Mutations in a 74-residue minibinder against bacterial CutA

The target is the divalent-cation tolerance protein CutA, from bacteria.
Target sequence: MSGIVTVYATFAGRAEAERIGRQMVEERLAACVNILGDAHSIYRWQGQIETATETAALFKTAADRAEPLTARIITLHSYDYPAVTVWPISTSTPSYEAWVLEQCR
Starting binder sequence: VSLDEEYLEVLEKLERNREKFKRDLKTFFRVFDSFRDEEEAEYAFRSMLRTYKERQAEYLRKLEEVARRLAAQQ

Backbone model:
Amino acid sequence: MSGIVTVYATFAGRAEAERIGRQMVEERLAACVNILGDAHSIYRWQGQIETATETAALFKTAADRAEPLTARIITLHSYDYPAVTVWPISTSTPSYEAWVLEQCR
Amino acid sequence: VSLDEEYLEVLEKLERNREKFKRDLKTFFRVFDSFRDEEEAEYAFRSMLRTYKERQAEYLRKLEEVARRLAAQQ
Repeated sequence: MSGIVTVYATFAGRAEAERIGRQMVEERLAACVNILGDAHSIYRWQGQIETATETAALFKTAADRAEPLTARIITLHSYDYPAVTVWPISTSTPSYEAWVLEQCR
Repeated sequence: VSLDEEYLEVLEKLERNREKFKRDLKTFFRVFDSFRDEEEAEYAFRSMLRTYKERQAEYLRKLEEVARRLAAQQ
């Protein structure tokens, strides 16, 4: 396993994803964020199948920064119960891994 | 949506924001030791508190506006 992870989150819209994404990079909790664009979400909520258009984003960070990064995203998020997941990275190029770790120091 | 319903919706937003802040506090305390140092943790806490206060202020201003509109209808 590498020393870096991806944190995946969806947001109500692009403006929120950009605002929170910029903040996490500024705070050095993430090395970068890739804002992918629209996700068409289909989910069950309170007994109903609902849909929404959301903005998906991928954060890259050090494995030992994943917990505070997730907490910060959750607390800044407009949703009551935001979906934020941590994805292990099995391998990466050595230069990219080093760059991510340096940004999160 | 009627003005009466709009008023109740804003009241609900105020309560939901308060409940979310209580959950955010639990999250913050759970991860407190995962921050790099106490300065980073304090910054995160103050930022979380500011977000809560700004949302409450926004909803309170909207509640006042809807209340004025309801009064004007009577």
All structures and outcomes described here are computational predictions, with each complex scored at its binding interface; none is a measurement.

Mutant 1. Asp24→Glu/Arg36→Ala/Tyr43→Arg/Arg55→Asn is made from the starting design. In binder helix 1, Asp24 packs on target Thr75. Arg36, in the loop between the helices, hydrogen-bonds to the backbone of Cys104 and Arg105, although it lies near the like-charged Arg65. In helix 2, Tyr43 packs on Glu27, and Arg55 hydrogen-bonds to the backbone of Leu76 and His77. The mutant scores far below the starting design, which stays the best design so far. Its binding pose is not predicted with confidence, so no new contacts can be described. One likely factor is that Ala36 cannot replace the side-chain hydrogen bonds of arginine, but the four mutations are not separated.

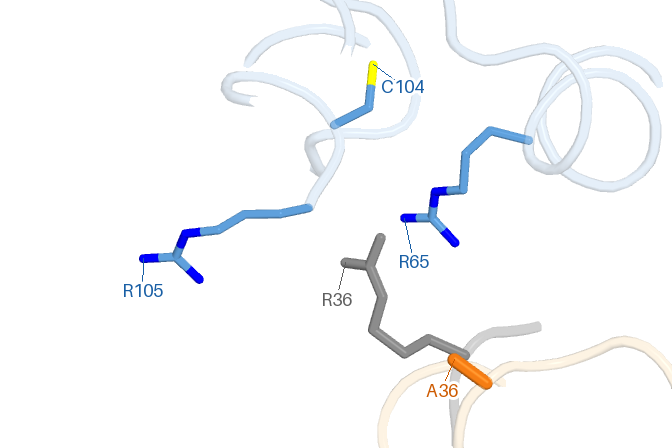
Close-up of Arg36→Ala, laid onto the earlier design's pose, with the old side chain in gray, the new one in orange and target residues Arg65, Cys104 and Arg105 in blue. Throughout, dashed lines are the polar contacts of just the one model drawn; the text counts only contacts that most of the models share.

Mutant 2. Arg16→Ala/Phe35→Trp/Glu40→Pro changes one residue in each part of the binder. Arg16 (helix 1) forms a salt bridge with target Asp80, Phe35 (loop) packs on Pro68, and Glu40 (helix 2) forms a salt bridge with Arg65. Predicted binding is greatly reduced, and the starting design is kept. The model does not settle on a reliable placement. The loss probably reflects the two missing charges, since neither alanine nor proline can form a salt bridge; what Trp35 contributes is unknown.

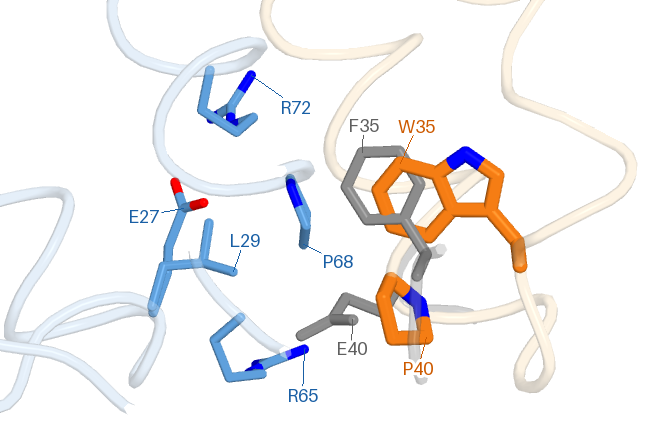
Close-up of Glu40→Pro and Phe35→Trp, laid onto the earlier design's pose, with target residues Glu27, Leu29, Arg65, Pro68 and Arg72.

Mutant 3. Asp24→Leu is tested alone. Asp24 packs only on target Thr75. The mutant is inferior by the score, and the starting design remains the best so far. Leu24 packs on both Ile74 and Thr75, while Lys20 gains packing on Ile74 and a hydrogen bond to the backbone of Tyr79. Against this, Thr27 loses its packing on Ala71, and Ala44 loses its contacts with Arg72, including a backbone hydrogen bond. With gains and losses this mixed, the contacts do not clearly explain the result.

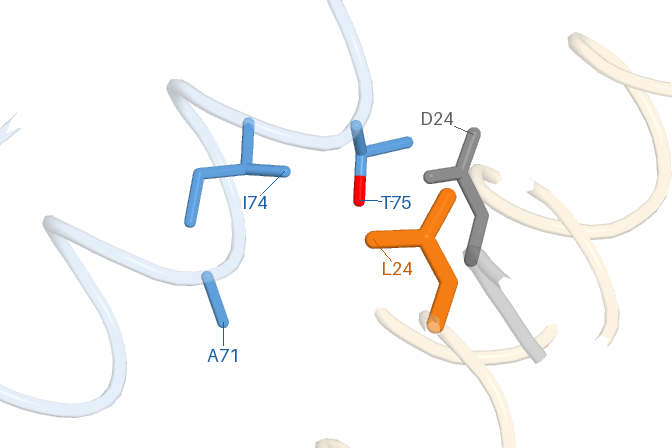
Close-up of Asp24→Leu with target residues Ala71, Ile74 and Thr75.

Mutant 4. Asp24→Leu/Val31→Asn/Tyr43→Lys adds two mutations to the one just tested. In the starting design, Val31 (helix 1) packs on target Glu67 and Ala71, and Tyr43 (helix 2) packs on Glu27. This mutant is superior by the score and becomes the best design so far, carrying all three mutations forward. Leu24 again packs on Ile74 and Thr75. Asn31 hydrogen-bonds to Glu67, whereas Lys43 makes only slight contact with Glu27 and Arg72. Ser34 loses its hydrogen bond to Glu67 and its packing on Pro68. Because Asp24→Leu alone scores lower than the start, the gain depends on the added pair, possibly through the polar match between Asn31 and Glu67.

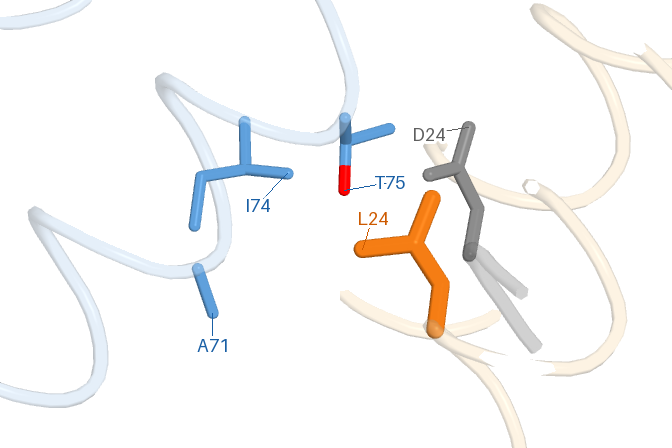
Close-up of Asp24→Leu with target residues Ala71, Ile74 and Thr75.

Mutant 5. Lys20→Tyr/Arg23→Met/Lys43→Gly/Ala44→Asp alters two residues in each helix. Lys20 hydrogen-bonds to the backbone of target Ile74, His77 and Tyr79, and packs on Ile74 and Asp80. Arg23 hydrogen-bonds to the backbone of Asp80 and to Tyr81. Lys43 and Ala44 touch the target only lightly. The combination is predicted to destabilize the complex strongly and is not carried forward. No dependable interface emerges. Methionine cannot supply the hydrogen bonds made by Arg23, which may be part of the cause.

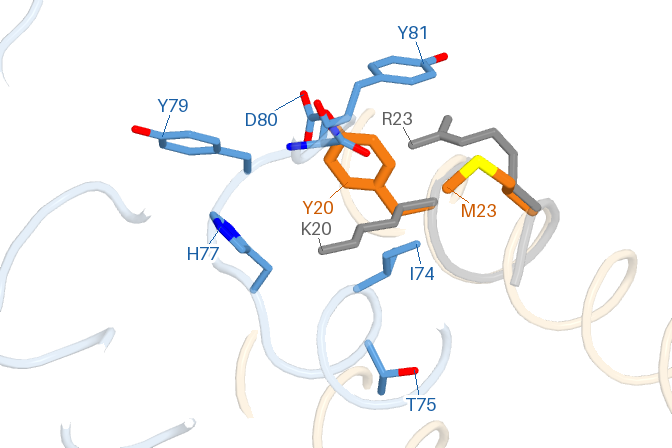
Close-up of Lys20→Tyr and Arg23→Met, laid onto the earlier design's pose, with target residues Ile74, Thr75, His77, Tyr79, Asp80 and Tyr81.

Mutant 6. Arg16→Lys/Lys43→Glu/Met48→Ile/Arg55→Pro starts again from the best design so far. There, Arg16 forms a salt bridge with target Asp80, Lys43 lies at the edge of Glu27 and Arg72, Met48 (helix 2) packs on Thr75, and Arg55 hydrogen-bonds to the backbone of Leu76 and His77. Predicted affinity is much lower, so the previous best stands. The predicted pose is too uncertain to read. Proline at position 55 has no side-chain group to replace arginine's hydrogen bonds, a plausible contributor among four unseparated mutations.

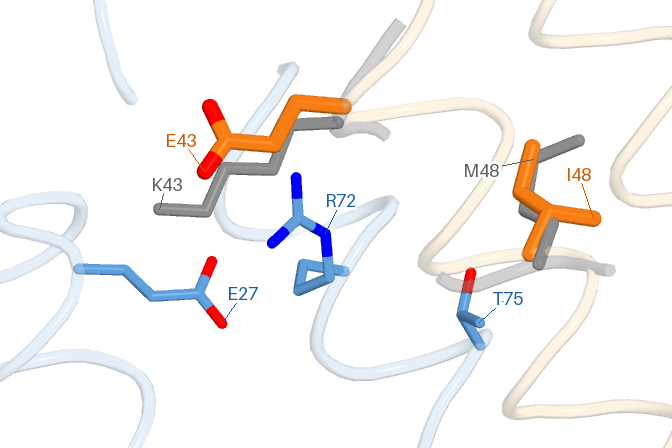
Close-up of Lys43→Glu and Met48→Ile, laid onto the earlier design's pose, with target residues Glu27, Arg72 and Thr75.

Mutant 7. Lys20→Gln/Asn31→Tyr/Arg36→Leu/Ala44→Ile affects both helices and the loop. Lys20 holds the backbone of target Ile74, His77 and Tyr79; Asn31 hydrogen-bonds to Glu67; Arg36 packs on Arg65 and hydrogen-bonds to the backbone of Cys104; Ala44 lies near Arg72. By the score this mutant is far inferior, and none of its mutations is kept. Its contacts cannot be assigned with confidence. Leucine's apolar side chain cannot replace the hydrogen bond from Arg36, which may account for some of the loss.

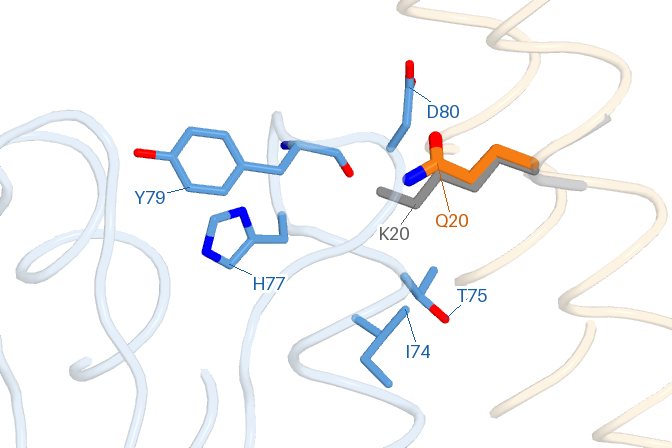
Close-up of Lys20→Gln, laid onto the earlier design's pose, with target residues Ile74, Thr75, His77, Tyr79 and Asp80.

Mutant 8. Lys20→Pro/Leu24→Phe/Asn31→Tyr places all its mutations in helix 1. The residues replaced are Lys20, with its hydrogen bonds to the target backbone; Leu24, which packs on Ile74 and Thr75; and Asn31, which hydrogen-bonds to Glu67. The mutant falls far below the best design so far, which is retained. Again the binding mode is unresolved. Proline tends to disrupt a helix and is a likely source of trouble at position 20, though the two aromatic residues may also matter.

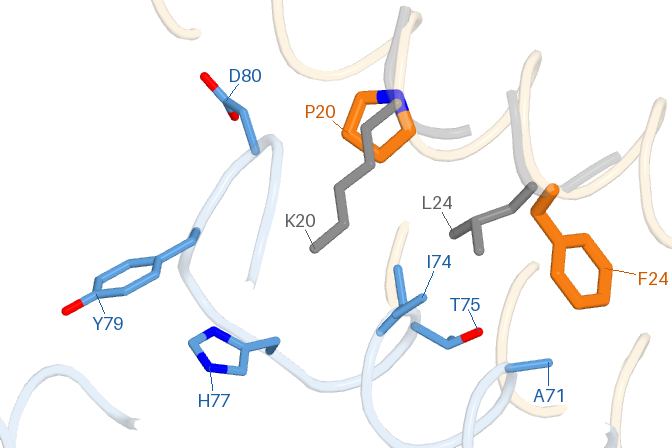
Close-up of Lys20→Pro and Leu24→Phe, laid onto the earlier design's pose, with target residues Ala71, Ile74, Thr75, His77, Tyr79 and Asp80.

Mutant 9. Arg23→Met/Ser34→Met/Arg36→Ile/Arg55→Gln removes three arginines. Arg23 bonds to target Asp80 and Tyr81, Arg36 to the backbone of Cys104, and Arg55 to the backbone of Leu76 and His77. Ser34, at the end of helix 1, makes a hydrogen bond to Arg65 through its own backbone. The complex is predicted to be strongly destabilized, and the best design so far is unchanged. No trustworthy pose is available. The apolar residues at 23 and 36 cannot make arginine's hydrogen bonds, which probably contributes.

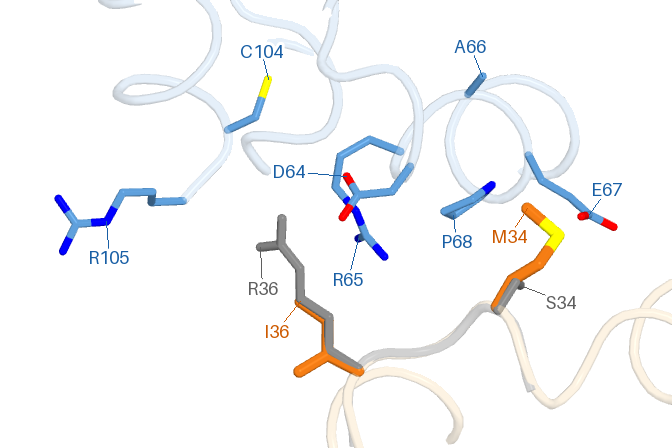
Close-up of Arg36→Ile and Ser34→Met, laid onto the earlier design's pose, with target residues Asp64, Arg65, Ala66, Glu67, Pro68, Cys104 and Arg105.

Mutant 10. Asn31→Ile/Arg55→Lys pairs one mutation in each helix. Asn31 hydrogen-bonds to and packs on target Glu67, while Arg55 hydrogen-bonds to the backbone of Leu76 and His77. Predicted binding is improved, and both mutations enter the best design so far. Ile31 keeps the packing on Glu67 without the hydrogen bond, and Lys55 bonds instead to the backbone of Ser78. Nearby, Ser34 regains a hydrogen bond to Glu67 and packing on Pro68, which Phe35 also contacts. This added packing may support the gain, but the two mutations cannot be ranked against each other.

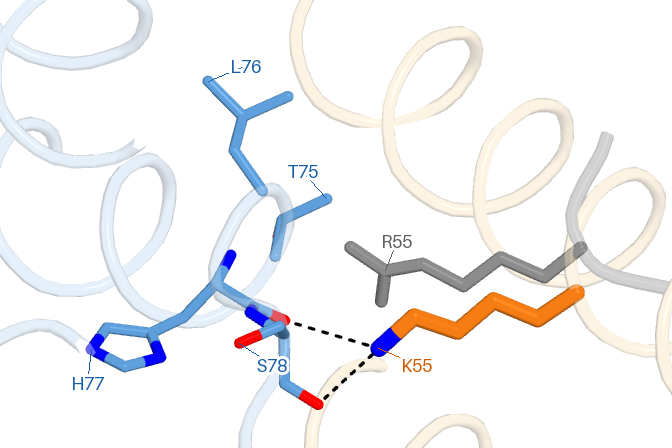
Close-up of Arg55→Lys with target residues Thr75, Leu76, His77 and Ser78.

Mutant 11. Ser47→Asp is a single mutation in helix 2, where Ser47 packs on target Arg72. The mutant scores above the best design so far and replaces it. Asp47 forms a salt bridge with Arg72, hydrogen-bonds to Gln23 and packs on Leu76, despite lying near the like-charged Glu27. Lys43 now forms a salt bridge with Glu27. Ser34 loses its hydrogen bond to Glu67, and Thr51 its packing on Thr75. The opposite charges of Asp47 and Arg72 offer a simple explanation for the gain.

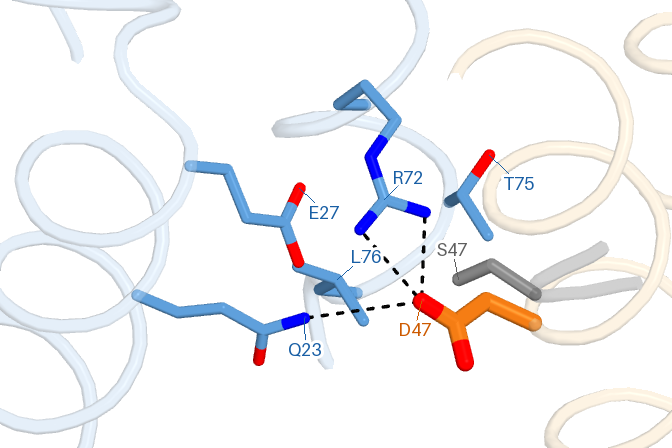
Close-up of Ser47→Asp with target residues Gln23, Glu27, Arg72, Thr75 and Leu76.

Mutant 12. Leu24→Gln/Ile31→Lys/Thr51→His replaces two apolar residues of helix 1 and one polar residue of helix 2. Leu24 packs on target Ile74 and Thr75, Ile31 packs on Glu67, and Thr51 lies at the margin of Thr75 and Leu76. Predicted affinity drops sharply, and the mutations are discarded. The model gives no clear picture of the new interface. Glutamine is a poorer apolar partner for Ile74 than leucine, one possible reason.

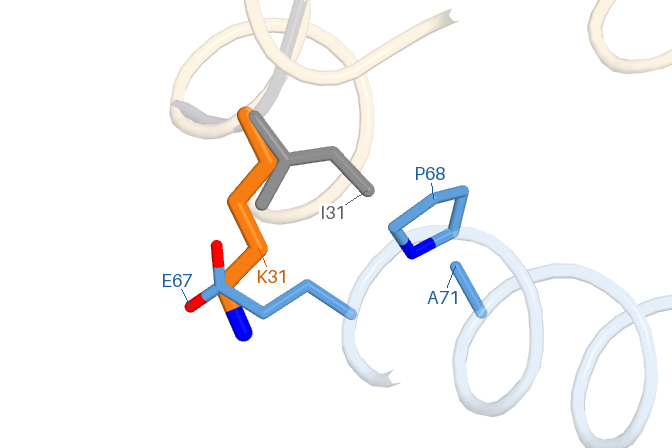
Close-up of Ile31→Lys, laid onto the earlier design's pose, with target residues Glu67, Pro68 and Ala71.

Mutant 13. Lys13→Asp/Ser34→Leu/Met48→Ile/Glu58→Arg combines two positions at the interface with two that have no steady target contact, 13 and 58. Ser34 packs on target Pro68 and makes a backbone hydrogen bond to Arg65; Met48 packs on Thr75. The mutant is predicted to stabilize the complex further, and all four mutations join the best design so far. Leu34 packs on Glu67 and Pro68, Ile48 stays on Thr75, and positions 13 and 58 remain without steady contact. Leucine's larger apolar surface against Pro68 may help, although the gain belongs to the set.

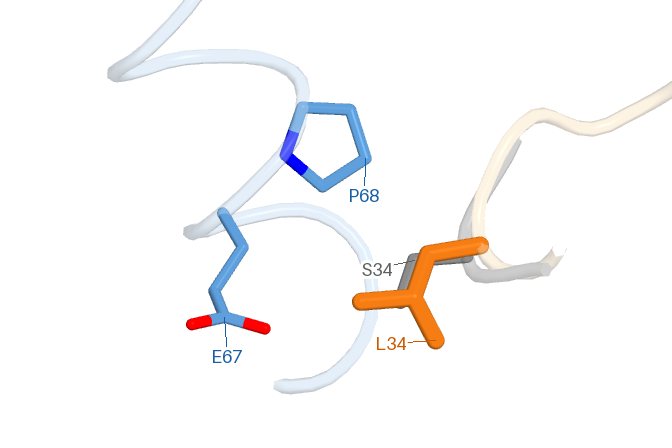
Close-up of Ser34→Leu with target residues Glu67 and Pro68.

Mutant 14. Ile31→Tyr is tested alone at a helix 1 position where isoleucine packs on target Glu67. The mutant is far inferior by the score, so Ile31 is retained. Tyr31 gains a hydrogen bond to Glu67 and packing on Pro68. Elsewhere, however, Arg16 loses packing on Asp80, Phe35 on Pro68 and Arg36 on Arg65. The larger aromatic side chain may fit only at the expense of these neighboring contacts.

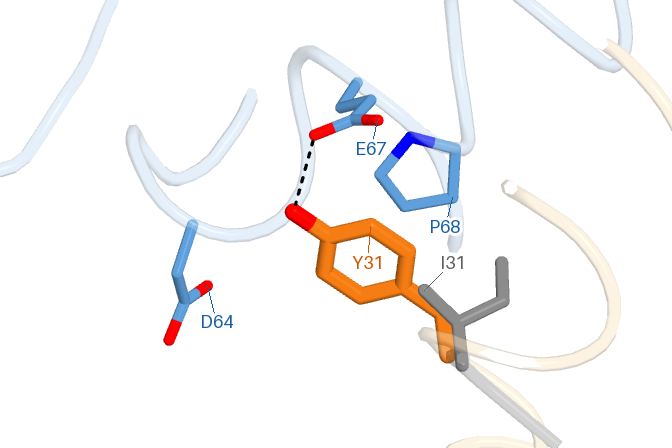
Close-up of Ile31→Tyr, with the old binder laid onto the new pose, and target residues Asp64, Glu67 and Pro68.

Mutant 15. Glu40→Met removes the helix 2 side chain that forms a salt bridge with target Arg65. Predicted binding is reduced, and Glu40 stays. Met40 packs on Glu27 instead. Arg16 gains packing on Tyr81, Ile31 on Pro68 and Phe35 on Arg72, but Arg23 loses its hydrogen bond to Tyr81 and Arg36 its packing on Arg65. The likely reason is that uncharged methionine cannot pair with Arg65.

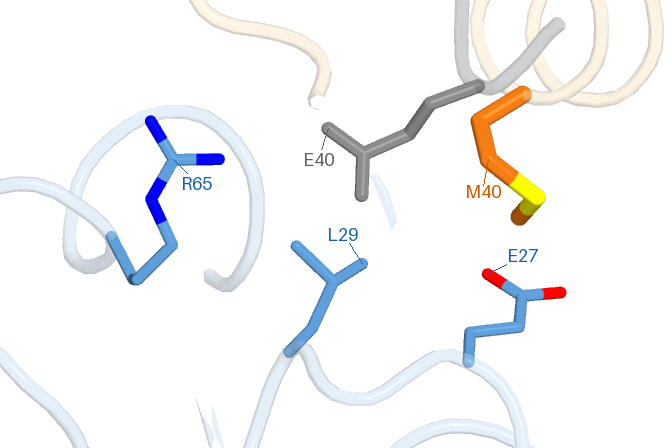
Close-up of Glu40→Met with target residues Glu27, Leu29 and Arg65.

Mutant 16. Ile31→Lys/Asp47→Gln changes one contact in each helix: Ile31 packs on target Glu67, and Asp47 forms a salt bridge with Arg72 while packing on Arg72 and Leu76. The pair scores far below the best design so far, which is left as it is. The new arrangement cannot be read reliably. Glutamine carries no charge to pair with Arg72, a probable part of the loss, but the effect of Lys31 is not isolated.

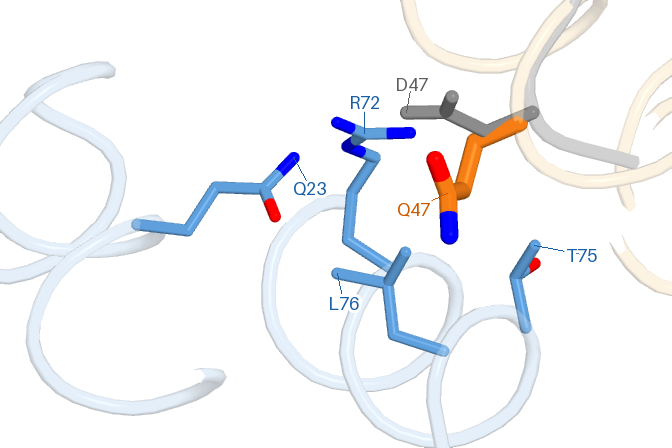
Close-up of Asp47→Gln, laid onto the earlier design's pose, with target residues Gln23, Arg72, Thr75 and Leu76.

Mutant 17. Leu24→Met/Ile48→Arg alters two apolar residues that meet at target Thr75; Leu24 also packs on Ile74. Predicted affinity is far lower, and neither mutation is carried forward. The pose is not reliable enough to assign contacts. Placing a charged arginine where isoleucine packs is the more obvious chemical mismatch, though the two mutations are not tested apart.

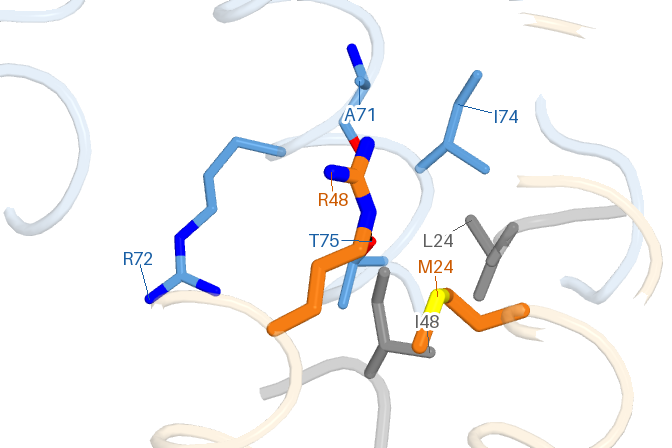
Close-up of Ile48→Arg and Leu24→Met with target residues Ala71, Arg72, Ile74 and Thr75.

Mutant 18. Arg36→Lys is a conservative mutation in the loop. Arg36 hydrogen-bonds to the backbone of target Arg28 and Cys104, and packs on Arg65 and Arg105. Predicted binding is essentially unchanged, and the best design so far keeps its arginine. Lys36 retains only the proximity to like-charged Arg65. The lost contacts would suggest a weaker complex, so they do not explain the level score.

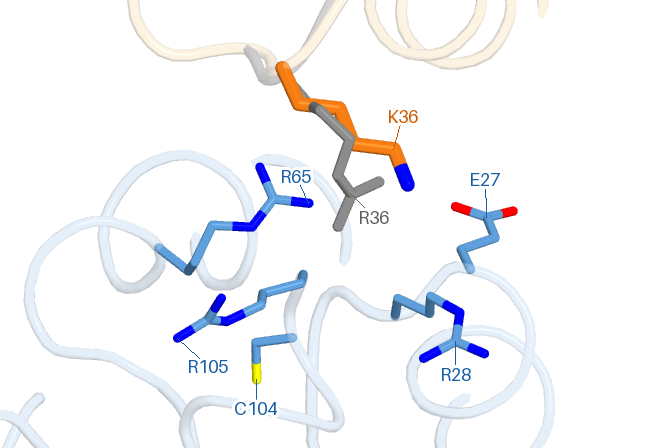
Close-up of Arg36→Lys with target residues Glu27, Arg28, Arg65, Cys104 and Arg105.

Mutant 19. Leu34→Tyr/Glu40→Arg/Ala44→Met spans the end of helix 1 and the start of helix 2. Leu34 packs on target Glu67 and Pro68, Glu40 forms a salt bridge with Arg65, and Ala44 only grazes Arg72. The mutant is predicted to destabilize the complex by a large margin and is set aside. Tyr34 keeps Pro68 but not Glu67, Arg40 hydrogen-bonds to the backbone of Glu27, and Met44 packs on Ala71 and Arg72. Arg23 loses its hydrogen bond to Tyr81, and Phe35 its packing on Pro68. Replacing the negative partner of Arg65 with a positive residue is a likely contributor.

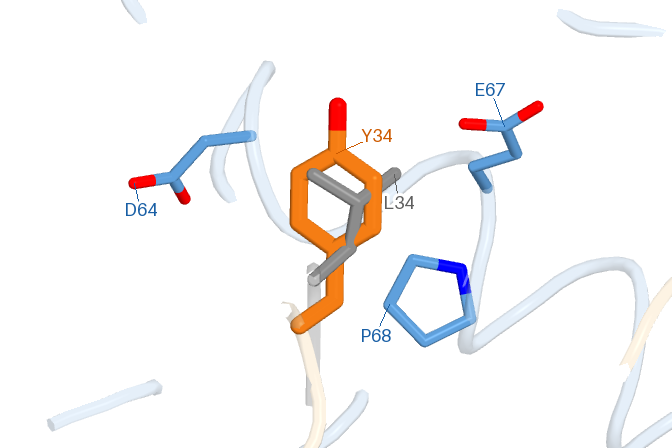
Close-up of Leu34→Tyr with target residues Asp64, Glu67 and Pro68.

The best design overall is therefore mutant 13. It differs from the start by Lys13→Asp, Asp24→Leu, Val31→Ile, Ser34→Leu, Tyr43→Lys, Ser47→Asp, Met48→Ile, Arg55→Lys and Glu58→Arg, and scores far above it, with a confidently predicted interface.
Final binder sequence: VSLDEEYLEVLEDLERNREKFKRLLKTFFRIFDLFRDEEEAEKAFRDILRTYKEKQARYLRKLEEVARRLAAQQ

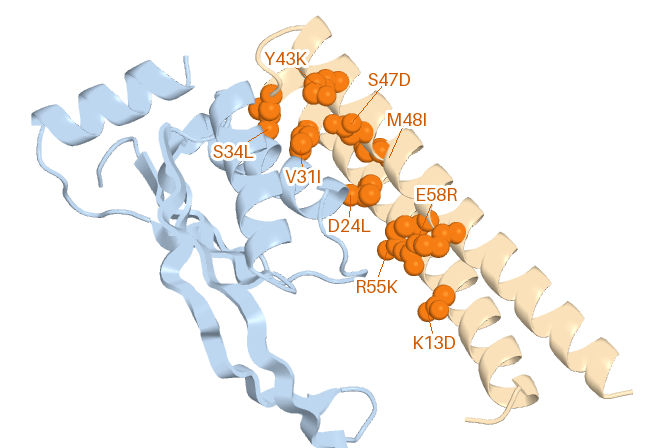
The whole final complex, with the target in pale blue, the binder in pale orange and the side chains that differ from the start shown as orange spheres.

What the predictions favor for this target is a binder whose charges answer those of CutA around a small apolar center. The clearest evidence comes from single mutations. Position 47 favors aspartate, opposite target Arg72, and position 40 favors glutamate, opposite Arg65. Position 31 favors compact isoleucine over tyrosine beside Glu67; lysine there appears only in combinations that score poorly.

Other preferences are less certain because mutations are tested together. Leucine at 24 and isoleucine at 48 suit the surface around Ile74 and Thr75, yet Asp24→Leu lowers the score when made alone in the starting design, so its value depends on context. Leucine at 34 suits Pro68, while methionine and tyrosine there occur only in losing sets. Lysine at 43 can pair with Glu27, and lysine at 55 reaches the backbone of Ser78 and forms a salt bridge with Asp80.

Arg16, Lys20 and Arg23 hold the stretch from Ile74 to Tyr81 through charge and hydrogen bonds, and every set that replaces one of them scores far lower. At position 36, lysine serves as well as arginine by the score, whereas the apolar replacements appear only in losing sets. The predictions therefore advise against removing these polar anchors, putting proline within the helices, reversing the charge opposite Arg65, or placing bulky aromatic residues beside Glu67.